Scientist: What surface does the binder cover on this VapC family toxin from Actinomycetes?

Colleague: A patch of helices and loops, with exposed leucines and prolines among charged side chains. All structures and outcomes here are computed, not measured.

Scientist: The target sequence is MTALLDTHVVLWLLTDDPALGPATRGWLPQQDRLLVSTASLWEIAIKSRLGRLDAPEGLPELVTRSGLAWLPVSADHVWRTREIDGLPHGDPFDRLLVAQALVENCVLVTADRVLLGAPLRPLPTLRNARD

The starting minibinder is GEEEEEEEVEEFVEEAEEIARDFLEGRISYREFERRFRELMRRFRREARRAGPRIRRLYREKGIIIFAIHFRMERFAVRRRRARRRRAQ

Folding the sequences together gives this model.
């Protein structure tokens, strides 16, 4: 399978944080590909500049050193965001991640209760990172 | 002083890289890699708790590198086991 990890999941994995549930922690090494969106890197950069997130030094390199791969944002990803219904509040980062998961046929790994509970149409394959 | 403590943190990273290299090059098994890594992490965490705030921040930063090394070796071990099973079939 190919998994797309949201921002918090990447950070939890890299810091061995127990917030990442044990079932998910055992499942991730088994996947053929582990992806992180460059949109998630952008979100981290924004929050770090605002003092709202303490990002590790050299994060782009840490991602690849850990065996994760970057998923660039494509025009197809962006345009697909128009077709997603059921996402409350319209967070553009969440909407883009859902679009990427649908286009790339990935399991979206997230702990975001809004995403996990949303009546998304179309519905991506989701995994609750806390499991 | 703090300079000596900073060097000690870097030595943990170097040790993690050495253990990983031994595993990648086939000098130790995955079980031995896990054993050495657990011992490394036990010492790493102990020293991090004893450090002052500035050095503890450095432990946190370098710990991420060490965990990334571990995760990469874990995935390498999974892929190696799968390849061996395919050849045996």
């Amino acid at each position: 399978m190919t998994a797309l990890l949201d921002t918090h999941v990447v950070l939890w994995l890299l810091t061995d944080d127990p917030a990442l549930g044990p079932a998910t922690r055992g499942w991730l090494p088994q996947q053929d590909r582990l992806l992180v969106s460059t949109a998630s890197l952008w979100e981290i950069a924004i929050k770090s500049r605002l003092g709202r997130l303490d990002a590790p030094e050299g994060l782009p390199e840490l991602v690849t050193r850990s065996g994760l791969a970057w998923l660039p944002v494509s025009a197809d990803h962006v345009w697909r965001t128009r077709e997603i219904d059921g996402l409350p509040h319209g967070d553009p980062f969440d909407r883009l991640l859902v679009a990427q998961a649908l286009v790339e046929n990935c399991v979206l790994v997230t702990a975001d209760r809004v995403l996990l509970g949303a009546p998304l149409r179309p519905l991506p394959t989701l995994r609750n990172a806390r499991d | 002083g703090e300079e000596e403590e900073e060097e000690e943190v870097e030595e943990f990273v170097e040790e993690a890289e050495e253990i990983a290299r031994d595993f990648l090059e086939g000098r130790i098994s995955y079980r031995e890699f896990e054993r050495r890594f657990r011992e490394l992490m036990r010492r790493f965490r102990r020293e991090a708790r004893r450090a002052g705030p500035r050095i503890r921040r450095l432990y946190r930063e370098k710990g991420i590198i060490i965990f990334a090394i571990h995760f990469r070796m874990e995935r390498f071990a999974v892929r190696r086991r799968r390849a061996r099973r395919r050849r045996a079939q």

What about R72K+V78L in the binder?

Colleague: Arg72 hydrogen-bonds to the backbone of target Thr64, and Val78 packs on target Gln30. Predicted affinity decreases. Lys72 shifts to target Arg65 and Ser66, and Leu78 to target Pro29. Binder Phe71 loses target Leu28, which may contribute.

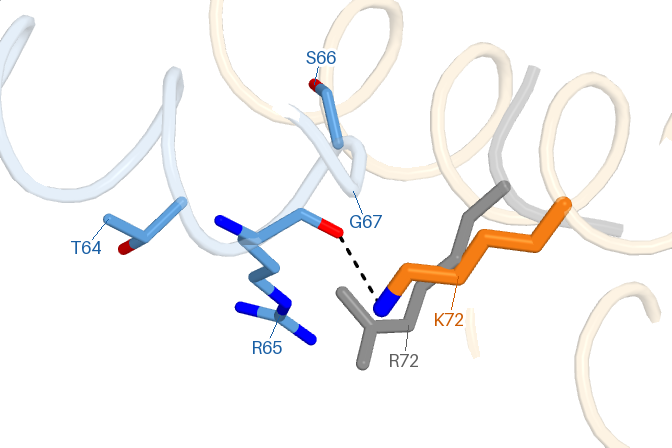
R72K near target Thr64, Arg65 and Ser66, with the old side chain gray, the new orange and the target blue. Each close-up shows one of several predicted models, with close polar atoms joined by dashes; some don't hold up in repeat predictions, and the text doesn't count them.

Scientist: And R72D+V78I?

Colleague: Starting from those same Thr64 and Gln30 contacts, this is a poorer predicted binder. Ile78 packs on target Pro29 and Gln30, but Asp72, perhaps too short, only grazes the target. Binder Arg82 also loses its salt bridge to target Asp32.

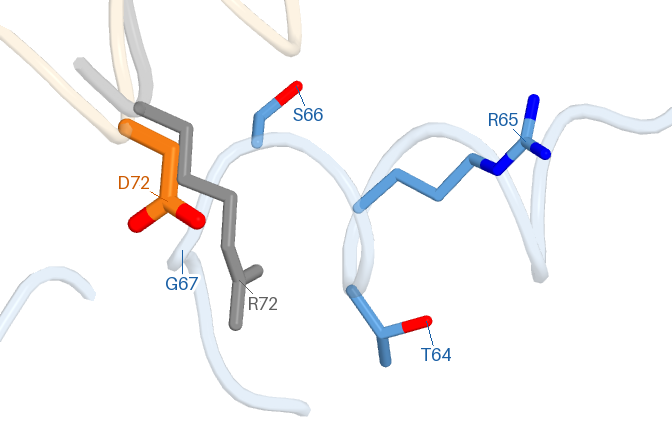
R72D beside target Thr64 through Gly67.

Scientist: What does F67Y+R75I do?

Colleague: Phe67 rests on target Thr15 and Asp16. Arg75 hydrogen-bonds to the target backbone at Leu28, Pro29, Gln31 and Asp32, and packs on Pro29 and Leu34. The pair is predicted to be beneficial and becomes the running best. Tyr67 keeps the same partners, while Ile75 packs on target Pro29 and Gly67. Compact nonpolar packing may suit this spot, though neither replacement is isolated.

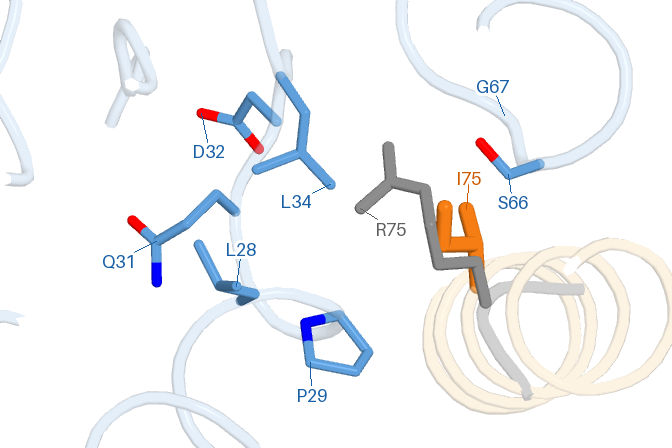
R75I among target Pro29, Leu34 and Gly67.

Scientist: From there, A68K+F71L?

Colleague: Ala68 touches target Arg65 and Ser66, while Phe71 lies against target Leu13, Arg25, Leu28, Pro29, Leu34 and Ser66. Predicted affinity decreases sharply. No reliable binding arrangement emerges, so crowding by lysine and loss of the ring are only possible explanations.

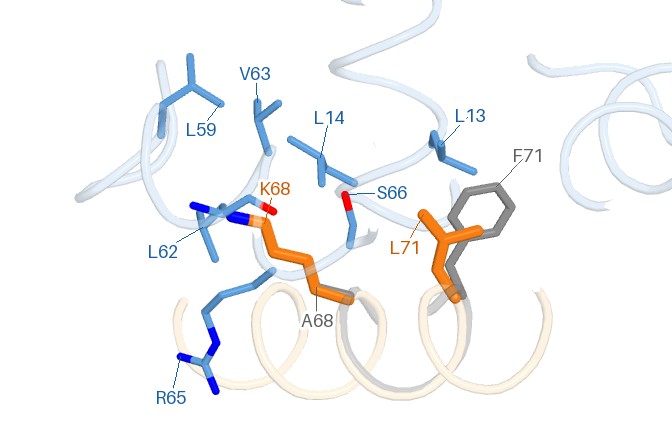
A68K+F71L, overlaid on the earlier pose, near target Leu13, Leu62 and Ser66.

Scientist: What about I75L?

Colleague: Ile75 contacts target Pro29 and Gly67. The replacement is predicted to be neutral, so isoleucine stays. Leucine keeps both contacts and adds target Leu34, suggesting that either nonpolar shape fits.

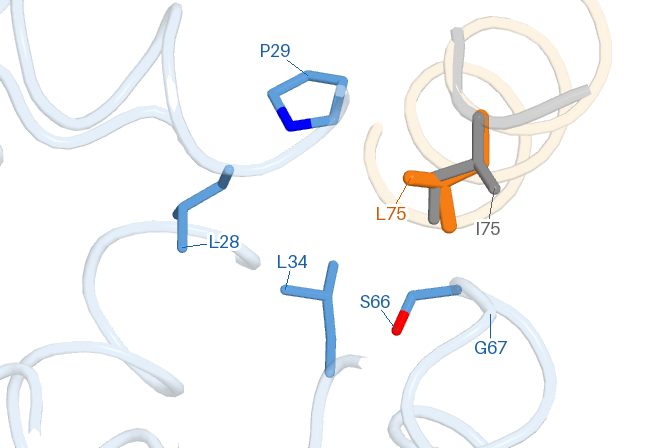
I75L near target Pro29, Leu34 and Gly67.

Scientist: How does E74D+R82N fare?

Colleague: Glu74 forms a salt bridge with target Arg25 and packs on Pro29; Arg82 engages target Gln30 and Asp32. Predicted affinity is essentially unchanged, and the running best stands. Asp74 preserves both interactions, whereas Asn82 has no lasting contact. Arg82 therefore seems dispensable.

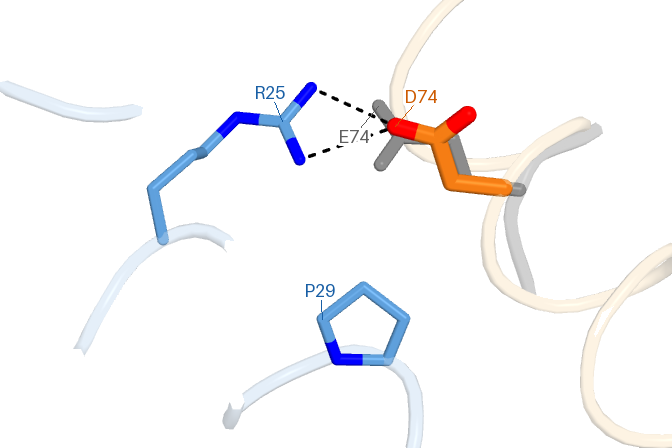
E74D beside target Arg25 and Pro29.

Scientist: And H70W+R72E?

Colleague: His70 just brushes target Arg25, and in the running best Arg72 packs on target Ser66. This design is a poorer predicted binder. Trp70 still only brushes Arg25 and Glu72 still meets Ser66, so the contacts leave the decline unexplained.

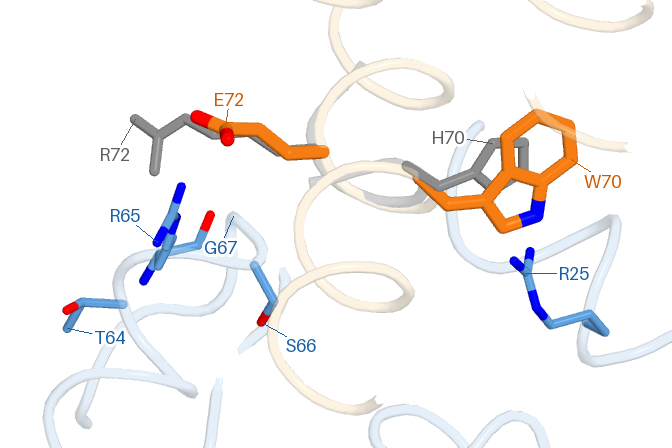
H70W+R72E near target Arg25 and Ser66.

Scientist: What happens with R81H?

Colleague: Arg81 hardly reaches target Gln30. The replacement is predicted to be neutral and is not kept. His81 makes no persistent contact, as fits a peripheral position.

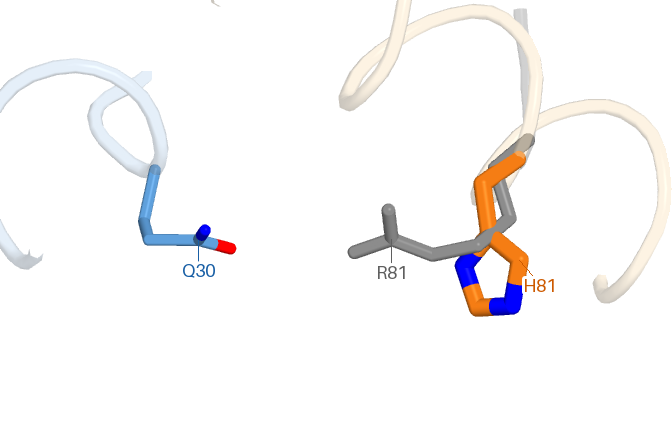
R81H near target Gln30.

Scientist: What about Y67H+F71R?

Colleague: Tyr67 covers target Thr15 and Asp16, and Phe71 occupies the patch around target Leu13 and Leu28. The pair is predicted to be strongly deleterious. His67 retains only Asp16. Arg71 keeps just target Leu13 and Ser66 and brings positive charge close to target Arg25, which loses its salt bridge to binder Glu74. Repulsion and lost packing probably both contribute.

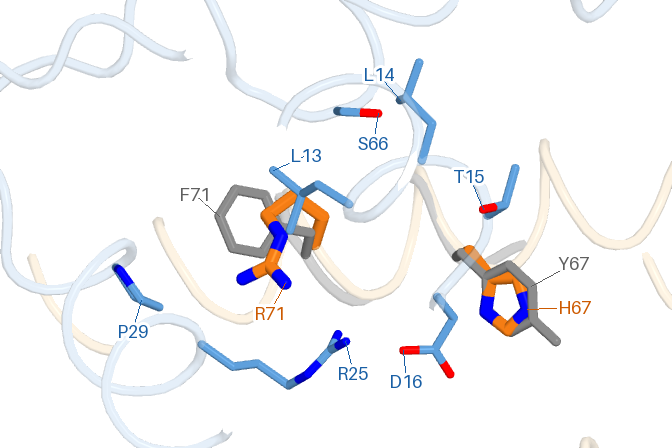
Y67H+F71R near target Leu13, Asp16 and Arg25.

Scientist: And A68W alone?

Colleague: Ala68 sits against target Arg65 and Ser66. Predicted affinity decreases greatly. Tryptophan reaches target Leu14, Leu62, Ser66 and Leu68, but binder Ile64 loses target Leu62 and binder Ile75 loses target Gly67. The bulk probably displaces the helix, so added contacts need not mean a better fit.

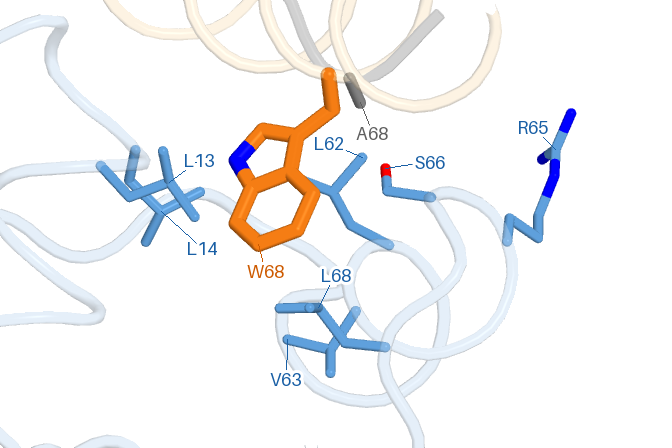
A68W among target Leu14, Leu62, Ser66 and Leu68.

Scientist: How about Y67F+E74L?

Colleague: Tyr67 packs on target Thr15 and Asp16, and Glu74 pairs with target Arg25. The result is a poorer predicted binder. Phe67 keeps its partners, but Leu74 retains only target Pro29, and binder Phe71 loses Arg25 too. The missing salt bridge is a plausible cause, although the hydroxyl goes with it.

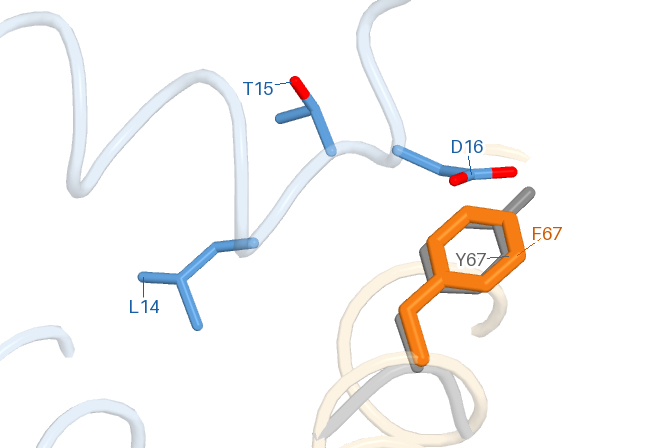
Y67F beside target Leu14, Thr15 and Asp16.

Scientist: What does E39R+R72E do?

Colleague: Glu39, on the binder's second helix, has no stable target contact, and Arg72 touches target Ser66. The combination is predicted to be deleterious. Arg39 stays clear and Glu72 keeps Ser66, so the contacts offer no explanation. Every design replacing Arg72 so far is a poorer predicted binder, but each carries a second replacement.

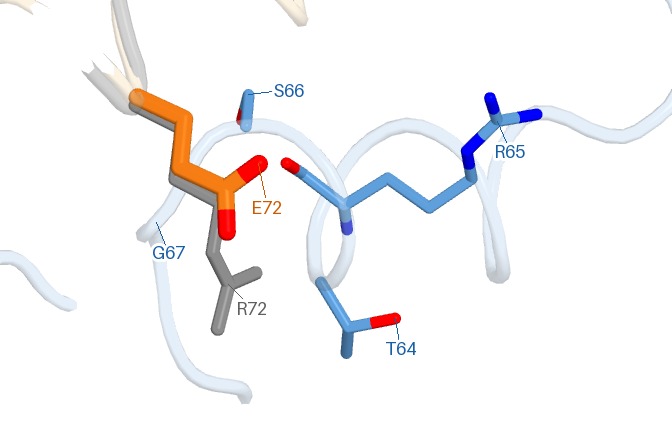
R72E beside target Arg65, Ser66 and Gly67.

Scientist: And E74W?

Colleague: Glu74 has its salt bridge to target Arg25 and its packing on Pro29. Predicted affinity decreases. Trp74 lies on target Arg25, Gly26 and Pro29 but cannot pair charges, and binder Phe71 loses Arg25. Together with the aspartate and leucine designs, this suggests that negative charge matters more than size.

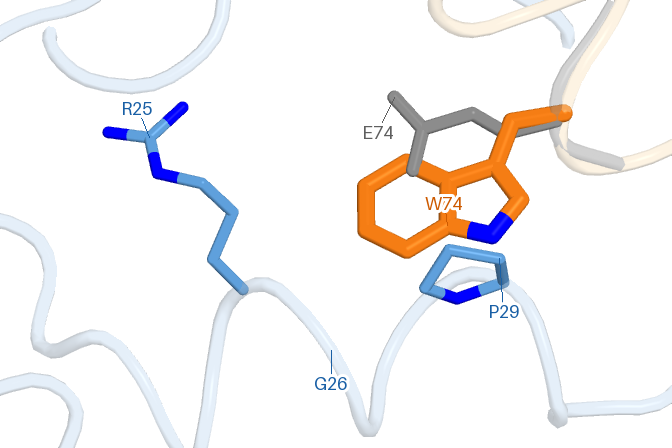
E74W against target Arg25, Gly26 and Pro29.

Scientist: What about F71Y+I75Q?

Colleague: Phe71 covers the target's leucine patch, with Ile75 alongside on target Pro29 and Gly67. This is a far poorer predicted binder, with no dependable placement on the target. Both replacements add polar groups, which may be costly to bury here.

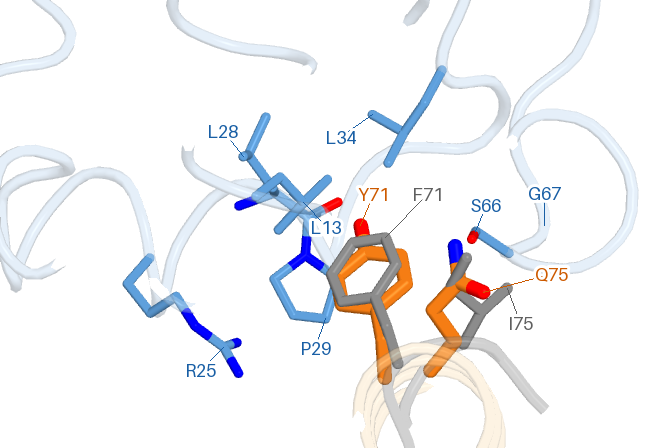
F71Y+I75Q near target Leu13, Pro29 and Leu34.

Scientist: And F71I+R79M?

Colleague: Phe71 has that same patch, and Arg79 hydrogen-bonds to the backbone of target Gln31 and Asp32. Predicted affinity decreases steeply, and the binder's position is uncertain. Isoleucine may lack the ring's reach, and methionine cannot supply those hydrogen bonds; their effects cannot be separated.

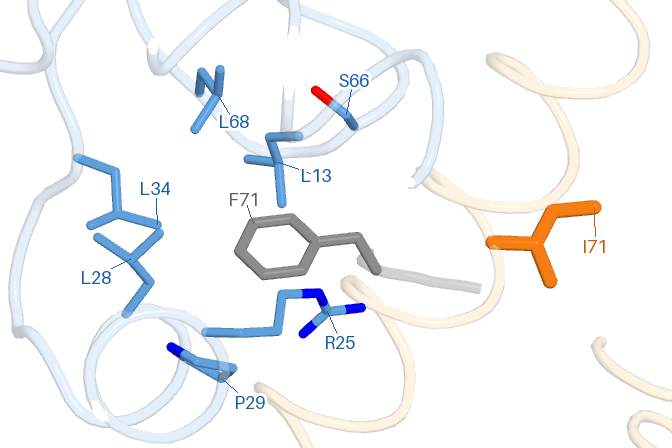
F71I, overlaid on the earlier pose, near target Leu13, Leu28 and Leu34.

Scientist: What does F71N do by itself?

Colleague: Phe71 spans the target from Leu13 across to Pro29 and Leu34. The replacement is predicted to be severely deleterious. Asn71 only skims target Leu13 and Ser66, and binder Glu74 loses its salt bridge. This isolates position 71 and suggests that its broad nonpolar ring anchors the neighbouring contacts.

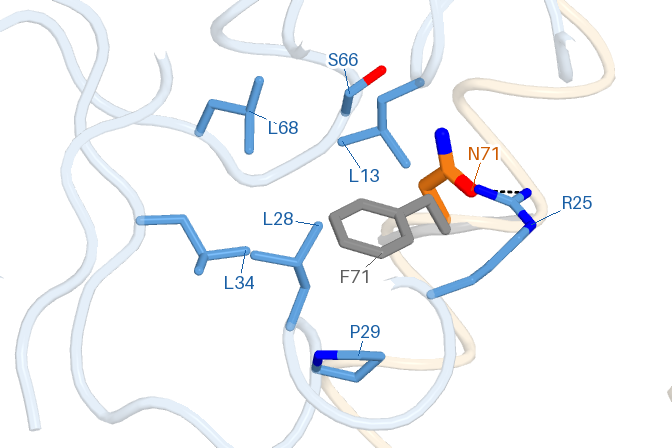
F71N facing target Leu13, Leu28 and Ser66.

Scientist: What about E61H?

Colleague: Glu61, earlier in the binder's third helix, holds no regular target contact. Predicted affinity increases, making this the running best. His61 hydrogen-bonds to target Asp54 and packs on it and Pro56, while binder Arg57 and Arg60 gain salt bridges to Asp54. Removing a negative charge probably lets that acidic loop approach.

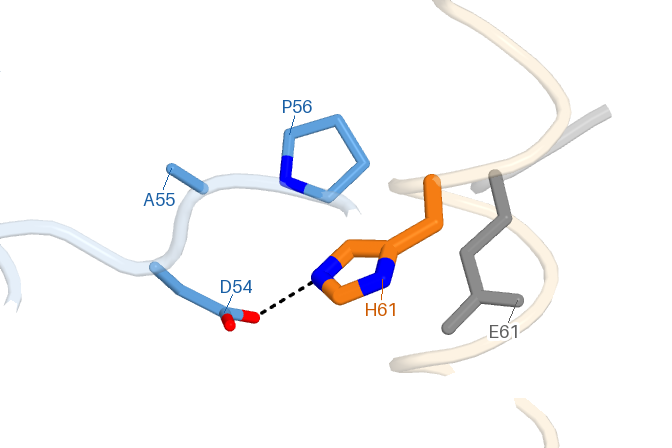
E61H beside target Asp54, Ala55 and Pro56.

Scientist: Which design is best overall?

Colleague: The one carrying E61H+F67Y+R75I, a far better predicted binder than the start, with a confidently modelled interface.

Its sequence is GEEEEEEEVEEFVEEAEEIARDFLEGRISYREFERRFRELMRRFRREARRAGPRIRRLYRHKGIIIYAIHFRMEIFAVRRRRARRRRAQ

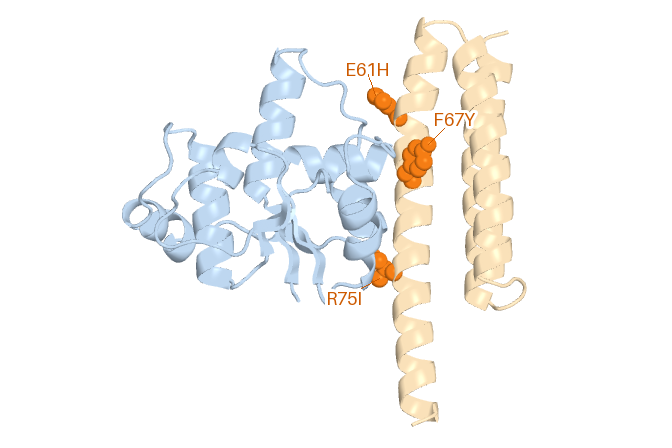
The final complex, with the target pale blue, the binder pale orange and the replaced side chains as orange spheres.

Scientist: So what does this target want from a binder?

Colleague: The predictions favor one helix carrying most of the interface. At its centre, binder Phe71 covers target Leu13, Leu28, Pro29 and Leu34, with a small residue at binder position 68 and isoleucine or leucine at 75. Binder Tyr67 lies on target Leu14, Thr15 and Asp16, and binder Ile64, never varied, packs on target Leu14 and Leu62.

Around that core, they favor complementary charges: an acid at binder position 74 for target Arg25, and His61 with Arg57 and Arg60 for target Asp54. Keeping binder Arg72 is favored more tentatively, while positions 81 and 82 appear tolerant. They disfavor replacing Phe71, adding bulk at 68, removing the acid at 74, and placing glutamate at 61, near the target's acidic loop.